# Editing an antibody against a Persephonella thioredoxin domain-containing protein

The starting design was an antibody Fv whose VH loops sat against a helical surface on a thioredoxin domain-containing protein from Persephonella. All structures and outcomes here came from computer prediction, and none was measured at the bench.

Target sequence, possibly one domain of the full protein: MVNVNKVVIELLYKNGCPACIDIIEMVKSILAELGDYSDSIDFVTLDLFKDNERVVELGMYKCPSLAINGTVHYVGTKPTKEELKNLIVCELSKLLDIKAENR

Starting design: VH: QVQLQQSGAELMKPGASVKISCKATGYDLGERFVAWVKQRPGHGLEWIGEIIAAFGFTNYNEKFKGKATFTADTSSNTAYMQLSSLTSEDSAVYYCARANKALLKMDYWGQGTTLTVSS VL: DIQMTQTTSSLSASLGDRVTISCRASQDISNALNWYQQKPDGTVKLLIYYASKLGSGVPSRFSGSGSGTDYSLTISNLEQEDIATYFCQQAFNLPWTFGGGTKLEIK

The predicted pose of the binder on its target:
Amino acid sequence: MVNVNKVVIELLYKNGCPACIDIIEMVKSILAELGDYSDSIDFVTLDLFKDNERVVELGMYKCPSLAINGTVHYVGTKPTKEELKNLIVCELSKLLDIKAENR
Amino acid sequence: QVQLQQSGAELMKPGASVKISCKATGYDLGERFVAWVKQRPGHGLEWIGEIIAAFGFTNYNEKFKGKATFTADTSSNTAYMQLSSLTSEDSAVYYCARANKALLKMDYWGQGTTLTVSS
Amino acid sequence: DIQMTQTTSSLSASLGDRVTISCRASQDISNALNWYQQKPDGTVKLLIYYASKLGSGVPSRFSGSGSGTDYSLTISNLEQEDIATYFCQQAFNLPWTFGGGTKLEIK
Repeated sequence: MVNVNKVVIELLYKNGCPACIDIIEMVKSILAELGDYSDSIDFVTLDLFKDNERVVELGMYKCPSLAINGTVHYVGTKPTKEELKNLIVCELSKLLDIKAENR
Repeated sequence: QVQLQQSGAELMKPGASVKISCKATGYDLGERFVAWVKQRPGHGLEWIGEIIAAFGFTNYNEKFKGKATFTADTSSNTAYMQLSSLTSEDSAVYYCARANKALLKMDYWGQGTTLTVSS
Repeated sequence: DIQMTQTTSSLSASLGDRVTISCRASQDISNALNWYQQKPDGTVKLLIYYASKLGSGVPSRFSGSGSGTDYSLTISNLEQEDIATYFCQQAFNLPWTFGGGTKLEIK
């Protein structure tokens, strides 16, 4: 799911997964640090059964799996907060660059 | 018109610190990456790192961690690089440049700032 | 880190010549390759980005080509103002890295 006006973070989530909870807390912390720019970020959790088509399309075969703008960066592992922030900031800066070019 | 204007040449003694400025006109510096580049004869061009002030984010080449510190003042549309504990190895020309992450380029460069560190 | 190699450190050519400058990456960089011109006074200008795309205001006599690990900058109809050092730079992975430069002189 790609929103041309947003950075989309997709997490394959499972109840009782400590790494999934850790990633959610990392994302919340990063969004808080980004202030108003977090309005350009969508964070979505995916369920294996309810979101099966999307999960298969992305190739997320283990929890946790994490994609940013449709690119899977982690499968069955979690990032550090620094790694995750770097990925998010990179995609957000691309969005701002595209908007500036279109003005 | 996009322009990056850097501060003037510096002559420094070993052990001192220096702060080089890079003032942007024609765009909002805080919402774009500013890259810093070192040029020394015999060592070519080296990417020192980058800052994007709007996101509170800096990224340093491992080689320059502890040497270079990036800041920005969005109210004056100016980026800064501080170099600490100067040695003769820090004698170089330093550039700032605007980076575009969508197009993967550095499209506008400052004029360069010459730093000479001599004993 | 990705190493960028320009094996020719300097070259001489005549006005009107076609000149080709080569650049090799230590790994596939998927066309994330830029060319910069540094004039003798130290000013730096982006010439080519993404291997072959022309920078803003850059004359069409400059062109870029290549893929994978091997890239080239071509200057057709060489002019006096083309006296400069030319650097390739990869933008595939951080840290971004540069070739050693190729100094172009007019004989």

Antibody residues are labelled VH or VL and numbered sequentially along each chain; residues without a chain label belong to the target.

In CDR-H2, VH Phe55 lay in a largely hydrophobic patch formed by Leu34, Tyr37, Val89, Leu92, Ser93 and Leu96, flanked by VH Ala54 and VH Phe57. From CDR-H1, VH Glu31 hydrogen-bonded to Tyr37, VH Phe33 rested on Val89 and Ser93, and VH Arg32 formed a salt bridge with Asp97. CDR-H3 also met Asp97, through the side of VH Asn100 and backbone hydrogen bonds from VH Lys101 and VH Ala102.

## Round 1: VH Ala102Ser

VH Ala102 packed against Lys94 while its backbone bonded to Asp97. With serine in its place, the modelled interface deteriorated, and the starting design remained the current lead.

The variant had no reliable docking position. A hydroxyl may be a poor substitute for a plain methyl beside the hydrocarbon stem of Lys94.

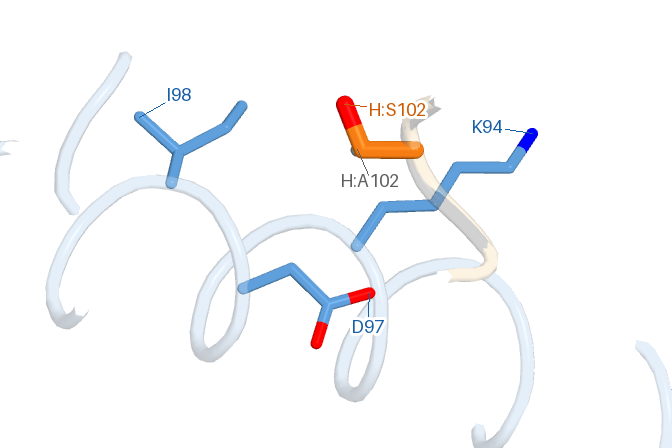
VH Ala102Ser near Lys94, Asp97 and Ile98, with the old side chain in gray, the new one in orange and target residues in blue. Each close-up shows one of several predicted models, with close polar atoms joined by dashes; the text counts only contacts that most of the models share.

## Round 2: VH Arg32Lys, Phe33Ser and Lys101Arg

These edits touched the VH Arg32 salt bridge to Asp97, the VH Phe33 ring on Val89 and Ser93, and VH Lys101, whose backbone bonded to Asp97. Together they were expected to hurt.

No convincing pose emerged. Losing the ring or reshaping the salt bridge could have been responsible, but the effects could not be separated.

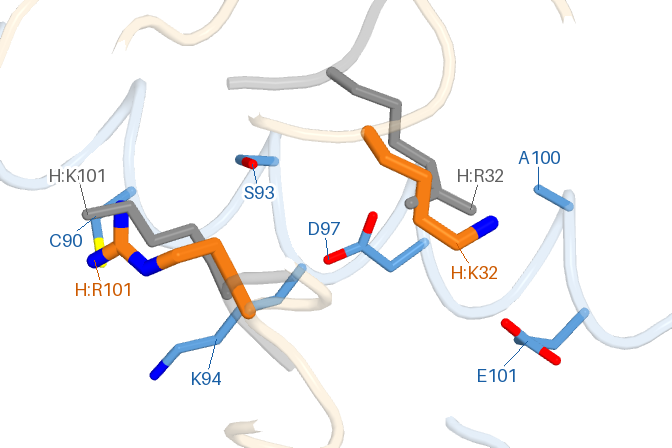
VH Lys101Arg and VH Arg32Lys, with target residues including Ser93, Lys94, Asp97 and Glu101.

## Round 3: VL Phe92Tyr

VL Phe92, in CDR-L3, had no consistent contact with the target. Adding a hydroxyl left the modelled interface essentially unchanged, and the edit was not kept.

The tyrosine found no steady partner either, which probably explains the indifference.

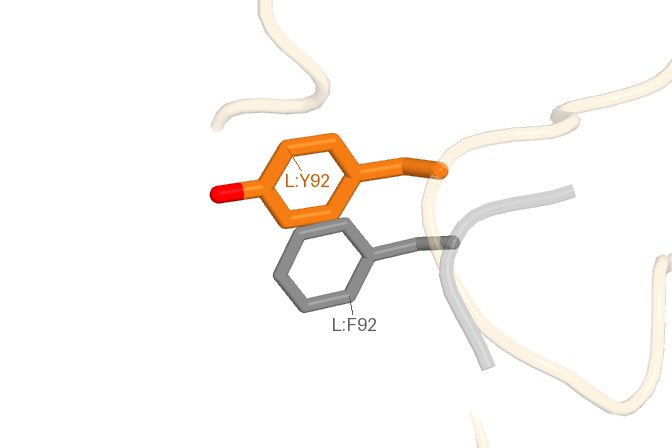
VL Phe92Tyr, with no target residue close enough to draw.

## Round 4: VH Asn59Ile and Lys101Pro

VH Asn59 only grazed Asn86, whereas VH Lys101 made a backbone hydrogen bond to Asp97. The modelled interface deteriorated when both were replaced.

The placement became uncertain. Proline has no backbone NH to offer a carboxylate, making it a plausible culprit, though the isoleucine may have contributed.

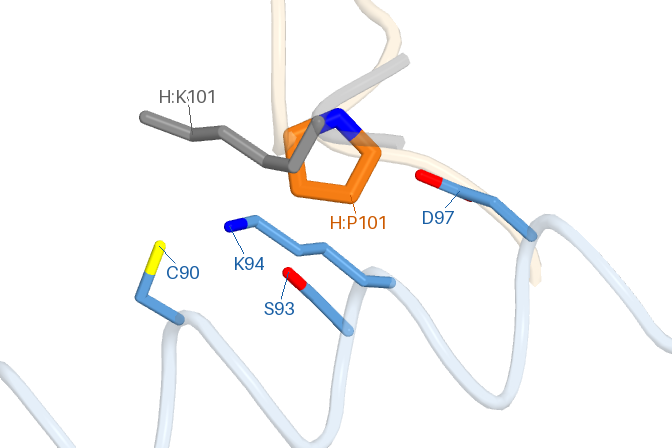
VH Lys101Pro, laid onto the earlier design's pose, near Cys90, Ser93, Lys94 and Asp97.

## Round 5: VH Asn100Trp

VH Asn100 lay against Asp97 in CDR-H3. Swapping it for tryptophan was expected to hurt, so the current lead stood.

The antibody no longer settled into a dependable pose. A large indole may fit poorly where a small amide bordered the acidic Asp97 and Glu101.

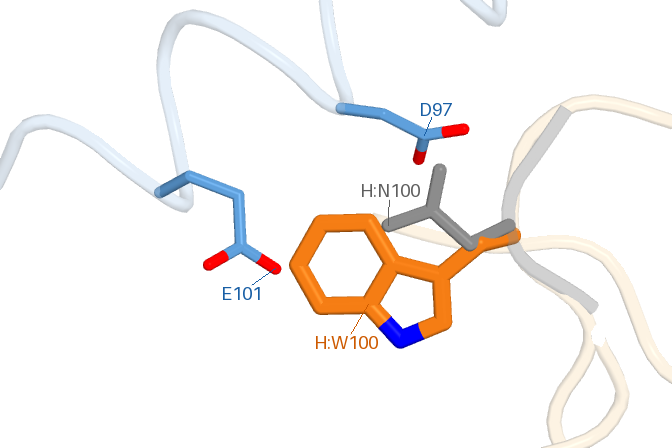
VH Asn100Trp, laid onto the earlier design's pose, beside Asp97 and Glu101.

## Round 6: VH Phe55Leu and Asn100Pro

VH Phe55 covered the hydrophobic patch around Leu34, Tyr37 and Leu92, and VH Asn100 leaned on Asp97. Under this pair of edits, the modelled interface deteriorated.

New contacts could not be assigned with confidence. Leucine might underfill the patch, and proline might distort CDR-H3; either could account for the result.

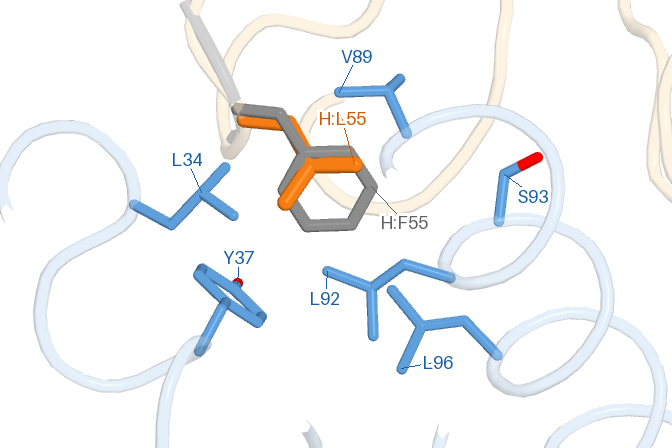
VH Phe55Leu, laid onto the earlier design's pose, among Leu34, Tyr37, Val89, Leu92, Ser93 and Leu96.

## Round 7: VH Phe33Arg

The ring of VH Phe33 rested on Val89 and Ser93. An arginine there was expected to hurt and was not carried forward.

Its pose was unresolved. A flexible, charged chain probably replaces a flat ring poorly on this uncharged stretch of helix.

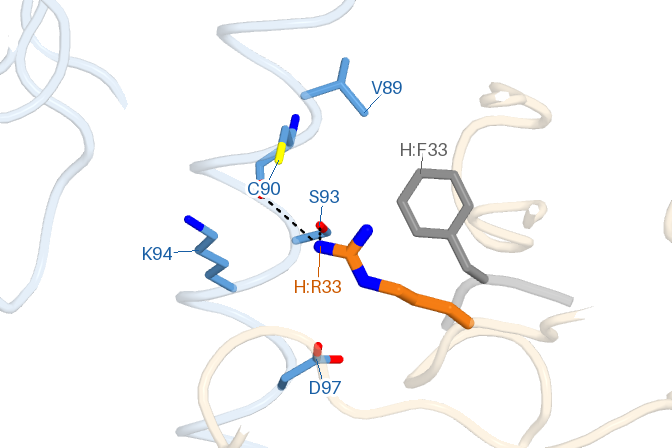
VH Phe33Arg near Val89, Cys90, Ser93, Lys94 and Asp97.

## Round 8: VH Phe55Tyr, Phe57Ile and Ala99Leu

VH Phe55 occupied the hydrophobic patch, VH Phe57 touched Asn86 and Val89, and VH Ala99 brushed Asp97. Changing all three made the modelled interface deteriorate.

There was no trustworthy pose to inspect. Burying a tyrosine hydroxyl among leucines could be costly, but that edit was not tested alone.

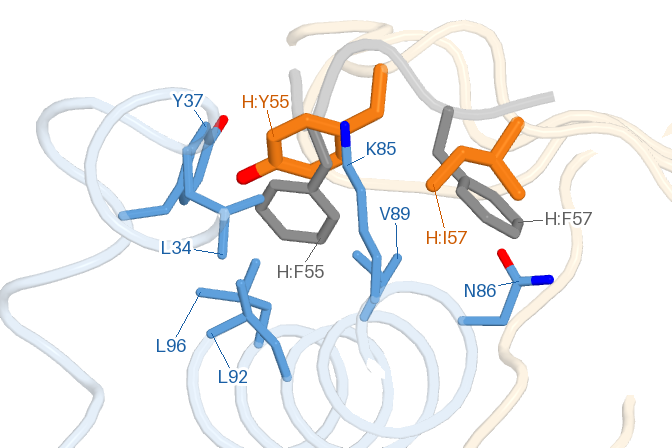
VH Phe55Tyr and VH Phe57Ile, with target residues including Leu34, Tyr37, Asn86, Val89 and Leu92.

## Round 9: VH Gly56Ser and VL Lys53Ser

VH Gly56 made only glancing contact with Lys85, and VL Lys53, in CDR-L2, had no steady partner. The modelled interface improved, and this variant became the current lead.

VH Ser56 still just skimmed Lys85, while VL Ser53 made no lasting contact, so these contacts did not explain the gain. Serine might stiffen CDR-H2, but neither edit could be credited individually.

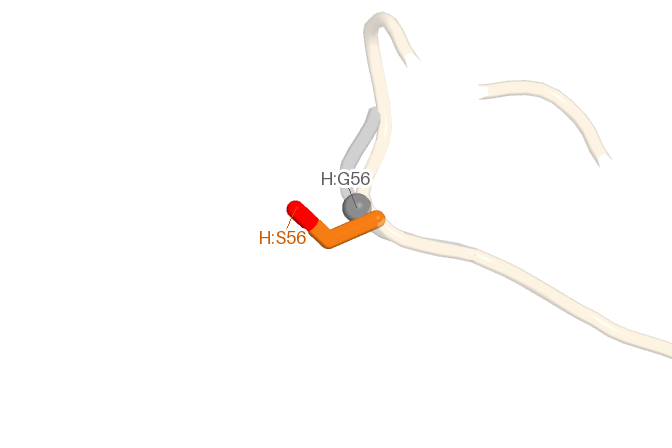
VH Gly56Ser, with no target residue near enough to be shown.

## Round 10: VH Ala54Ile and Lys101Gln

VH Ala54 sat against Tyr37, and the backbone of VH Lys101 bonded to Asp97. The two substitutions were expected to hurt relative to the current lead.

The prediction gave no firm placement. Isoleucine may have crowded Tyr37, or glutamine may have removed a useful positive charge near Asp97.

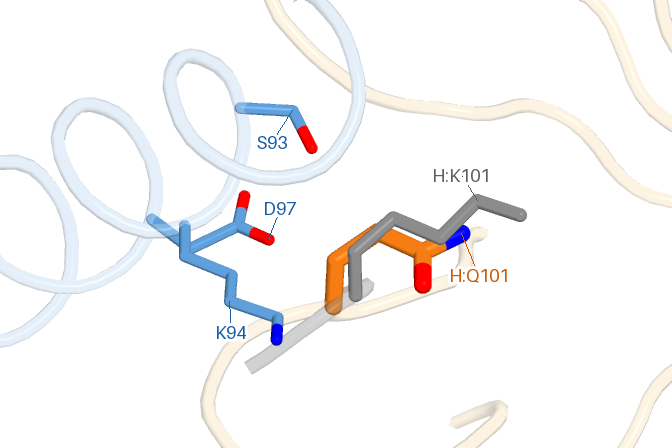
VH Lys101Gln beside Ser93, Lys94 and Asp97.

## Round 11: VH Ala99Met, VH Asn100Ser and VL Phe92Tyr

In the current lead, VH Asn100 packed on Asp97 and hydrogen-bonded to Glu101. VH Ala99 scarcely reached Asp97, and VL Phe92 had no regular contact. The modelled interface deteriorated sharply.

No credible pose remained. Since VL Phe92Tyr had been neutral alone, suspicion fell on the VH edits; serine may be too short to reproduce the asparagine's bond.

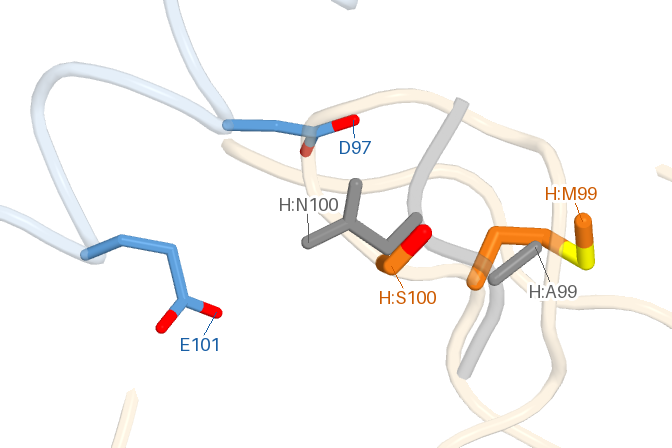
VH Asn100Ser and VH Ala99Met, laid onto the earlier design's pose, near Asp97 and Glu101.

## Round 12: VH Phe33Trp

This edit enlarged the VH Phe33 ring that lay on Val89 and Ser93. It was expected to make little difference, and the current lead was retained.

Tryptophan preserved that packing and added a hydrogen bond to Ser93. The site apparently accepted either aromatic, with no clear reward for the extra bond.

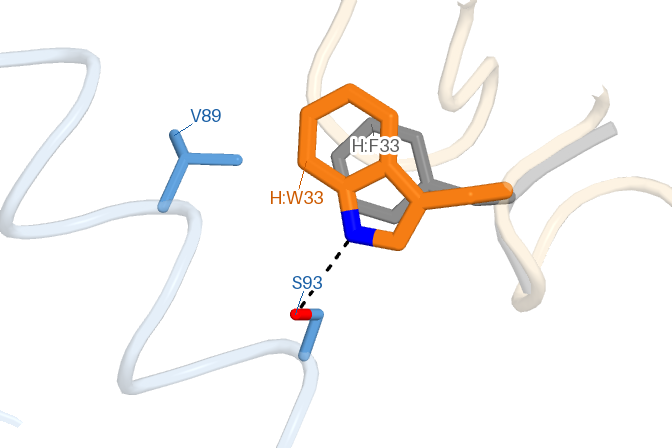
VH Phe33Trp against Val89 and Ser93.

## Round 13: VH Phe33Trp, Phe57Val and Lys101Arg

VH Phe33 touched Val89 and Ser93, VH Phe57 now spanned Lys85, Asn86 and Val89, and VH Lys101 held its backbone bond to Asp97. This combination was expected to help, and all three edits entered the current lead.

VH Trp33 packed on and hydrogen-bonded to Ser93, VH Val57 contacted Lys85 and Val89, and VH Arg101 kept the backbone bond. Elsewhere, VH Lys105 gained a salt bridge to Glu101. Because tryptophan alone had been neutral, the benefit probably required valine, arginine or both.

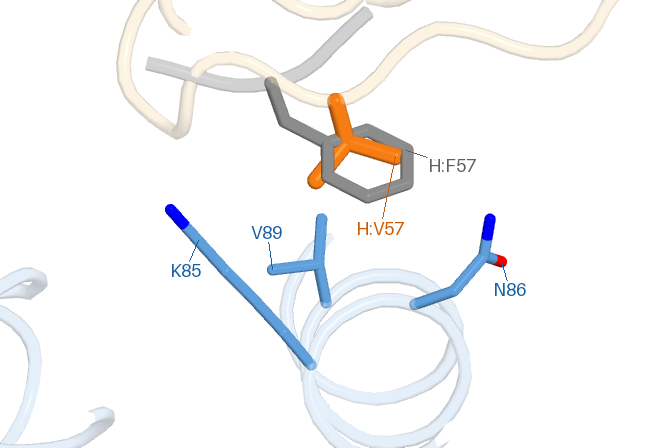
VH Phe57Val next to Lys85, Asn86 and Val89.

## Round 14: VH Arg32Ala and Arg101Leu

Both arginines engaged Asp97, VH Arg32 by a salt bridge and VH Arg101 through its backbone. Replacing them was expected to hurt badly.

The variant lacked a well-defined pose. Removing two positive charges beside an acidic site was a likely cause, although their shares were unclear.

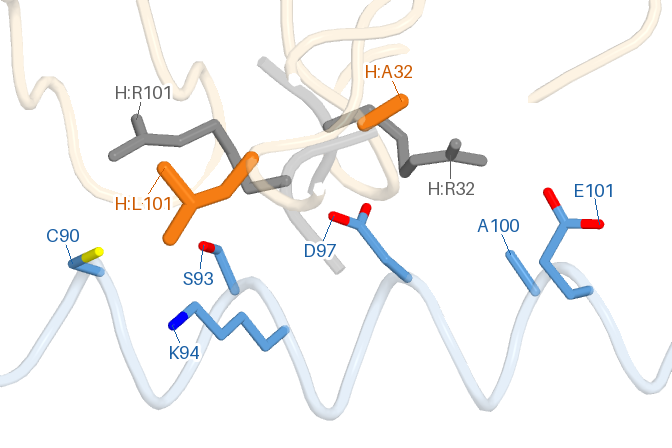
VH Arg101Leu and VH Arg32Ala, laid onto the earlier design's pose, with target residues including Lys94, Asp97 and Glu101.

## Round 15: VH Ala99Phe

VH Ala99 made only marginal contact with Asp97. With phenylalanine there, the modelled interface improved, giving a new current lead.

The ring itself hardly met the target. However, VH Trp33 gained packing on Cys90 and VH Arg101 on Lys94, while the VH Lys105 salt bridge disappeared. The effect was probably indirect, perhaps through bracing of the loops. Leucine and methionine had been tried here only alongside other edits, so their own effects were unknown.

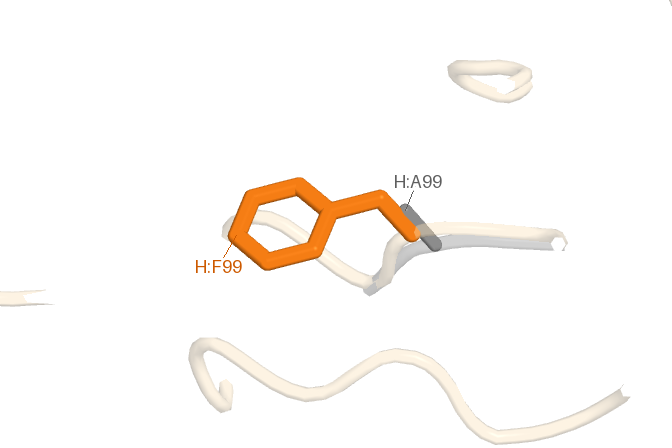
VH Ala99Phe, with no target residue within drawing distance.

## Round 16: VH Arg101Leu

VH Arg101 packed along Lys94 and made a backbone bond to Asp97. With leucine as the only edit, the modelled interface deteriorated severely, and arginine stayed.

VH Leu101 kept both interactions and also reached Cys90. VH Trp33 lost its contact with Cys90, and VH Ala102 traded packing on Ile98 for Asp97. These shifts seemed modest for such a drop, suggesting that a long, positively charged side chain mattered beyond its direct contacts.

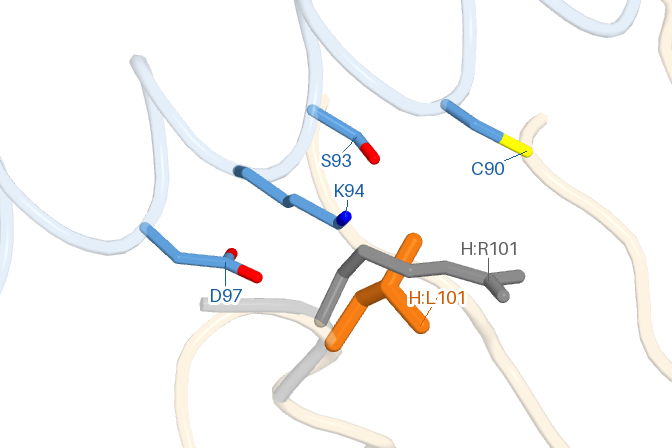
VH Arg101Leu near Cys90, Ser93, Lys94 and Asp97.

## The best design

The round 15 design was the overall best, with a confidently modelled interface that was greatly improved over the start. It carried VH Phe33Trp, Gly56Ser, Phe57Val, Ala99Phe and Lys101Arg, plus VL Lys53Ser.

Final sequences: VH: QVQLQQSGAELMKPGASVKISCKATGYDLGERWVAWVKQRPGHGLEWIGEIIAAFSVTNYNEKFKGKATFTADTSSNTAYMQLSSLTSEDSAVYYCARFNRALLKMDYWGQGTTLTVSS VL: DIQMTQTTSSLSASLGDRVTISCRASQDISNALNWYQQKPDGTVKLLIYYASSLGSGVPSRFSGSGSGTDYSLTISNLEQEDIATYFCQQAFNLPWTFGGGTKLEIK

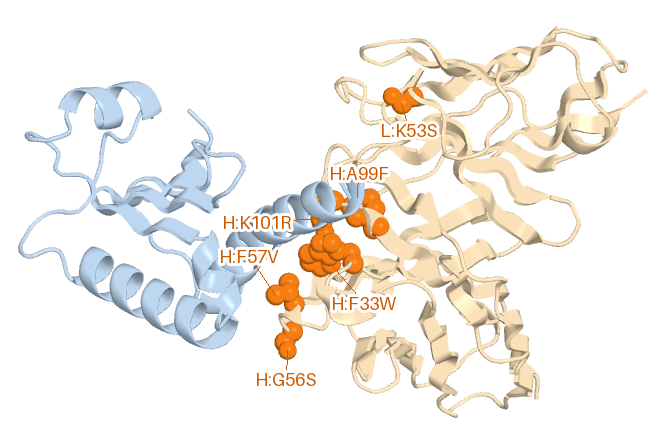
The whole final complex, with the target in pale blue, the binder in pale orange and side chains that differ from the start as orange spheres.

## What this target wants from a binder

The predictions favored an aromatic ring on the patch around Leu34, Tyr37, Val89, Leu92 and Leu96. VH Phe55 supplied it, though its replacements were only tried in combinations. Nearby, VH Glu31 bonded to Tyr37, VH Asn59 bonded to Asn86, and the compact VH Val57 sufficed against Lys85, Asn86 and Val89. Over Ser93, VH position 33 suited phenylalanine or tryptophan.

Around Asp97, the models favored positive charge and available backbone hydrogen bonds: arginine at VH 32, arginine or lysine at VH 101, and a small alanine at VH 102. VH Asn100 offered a modest polar side chain to Glu101, and VH Phe99 appeared to help indirectly. VH Asp107 remained close to the like-charged Glu101, a possible weakness that went untested.

The clearest edits to avoid, according to the predictions, were arginine at VH 33, tryptophan at VH 100, serine at VH 102 and especially leucine at VH 101.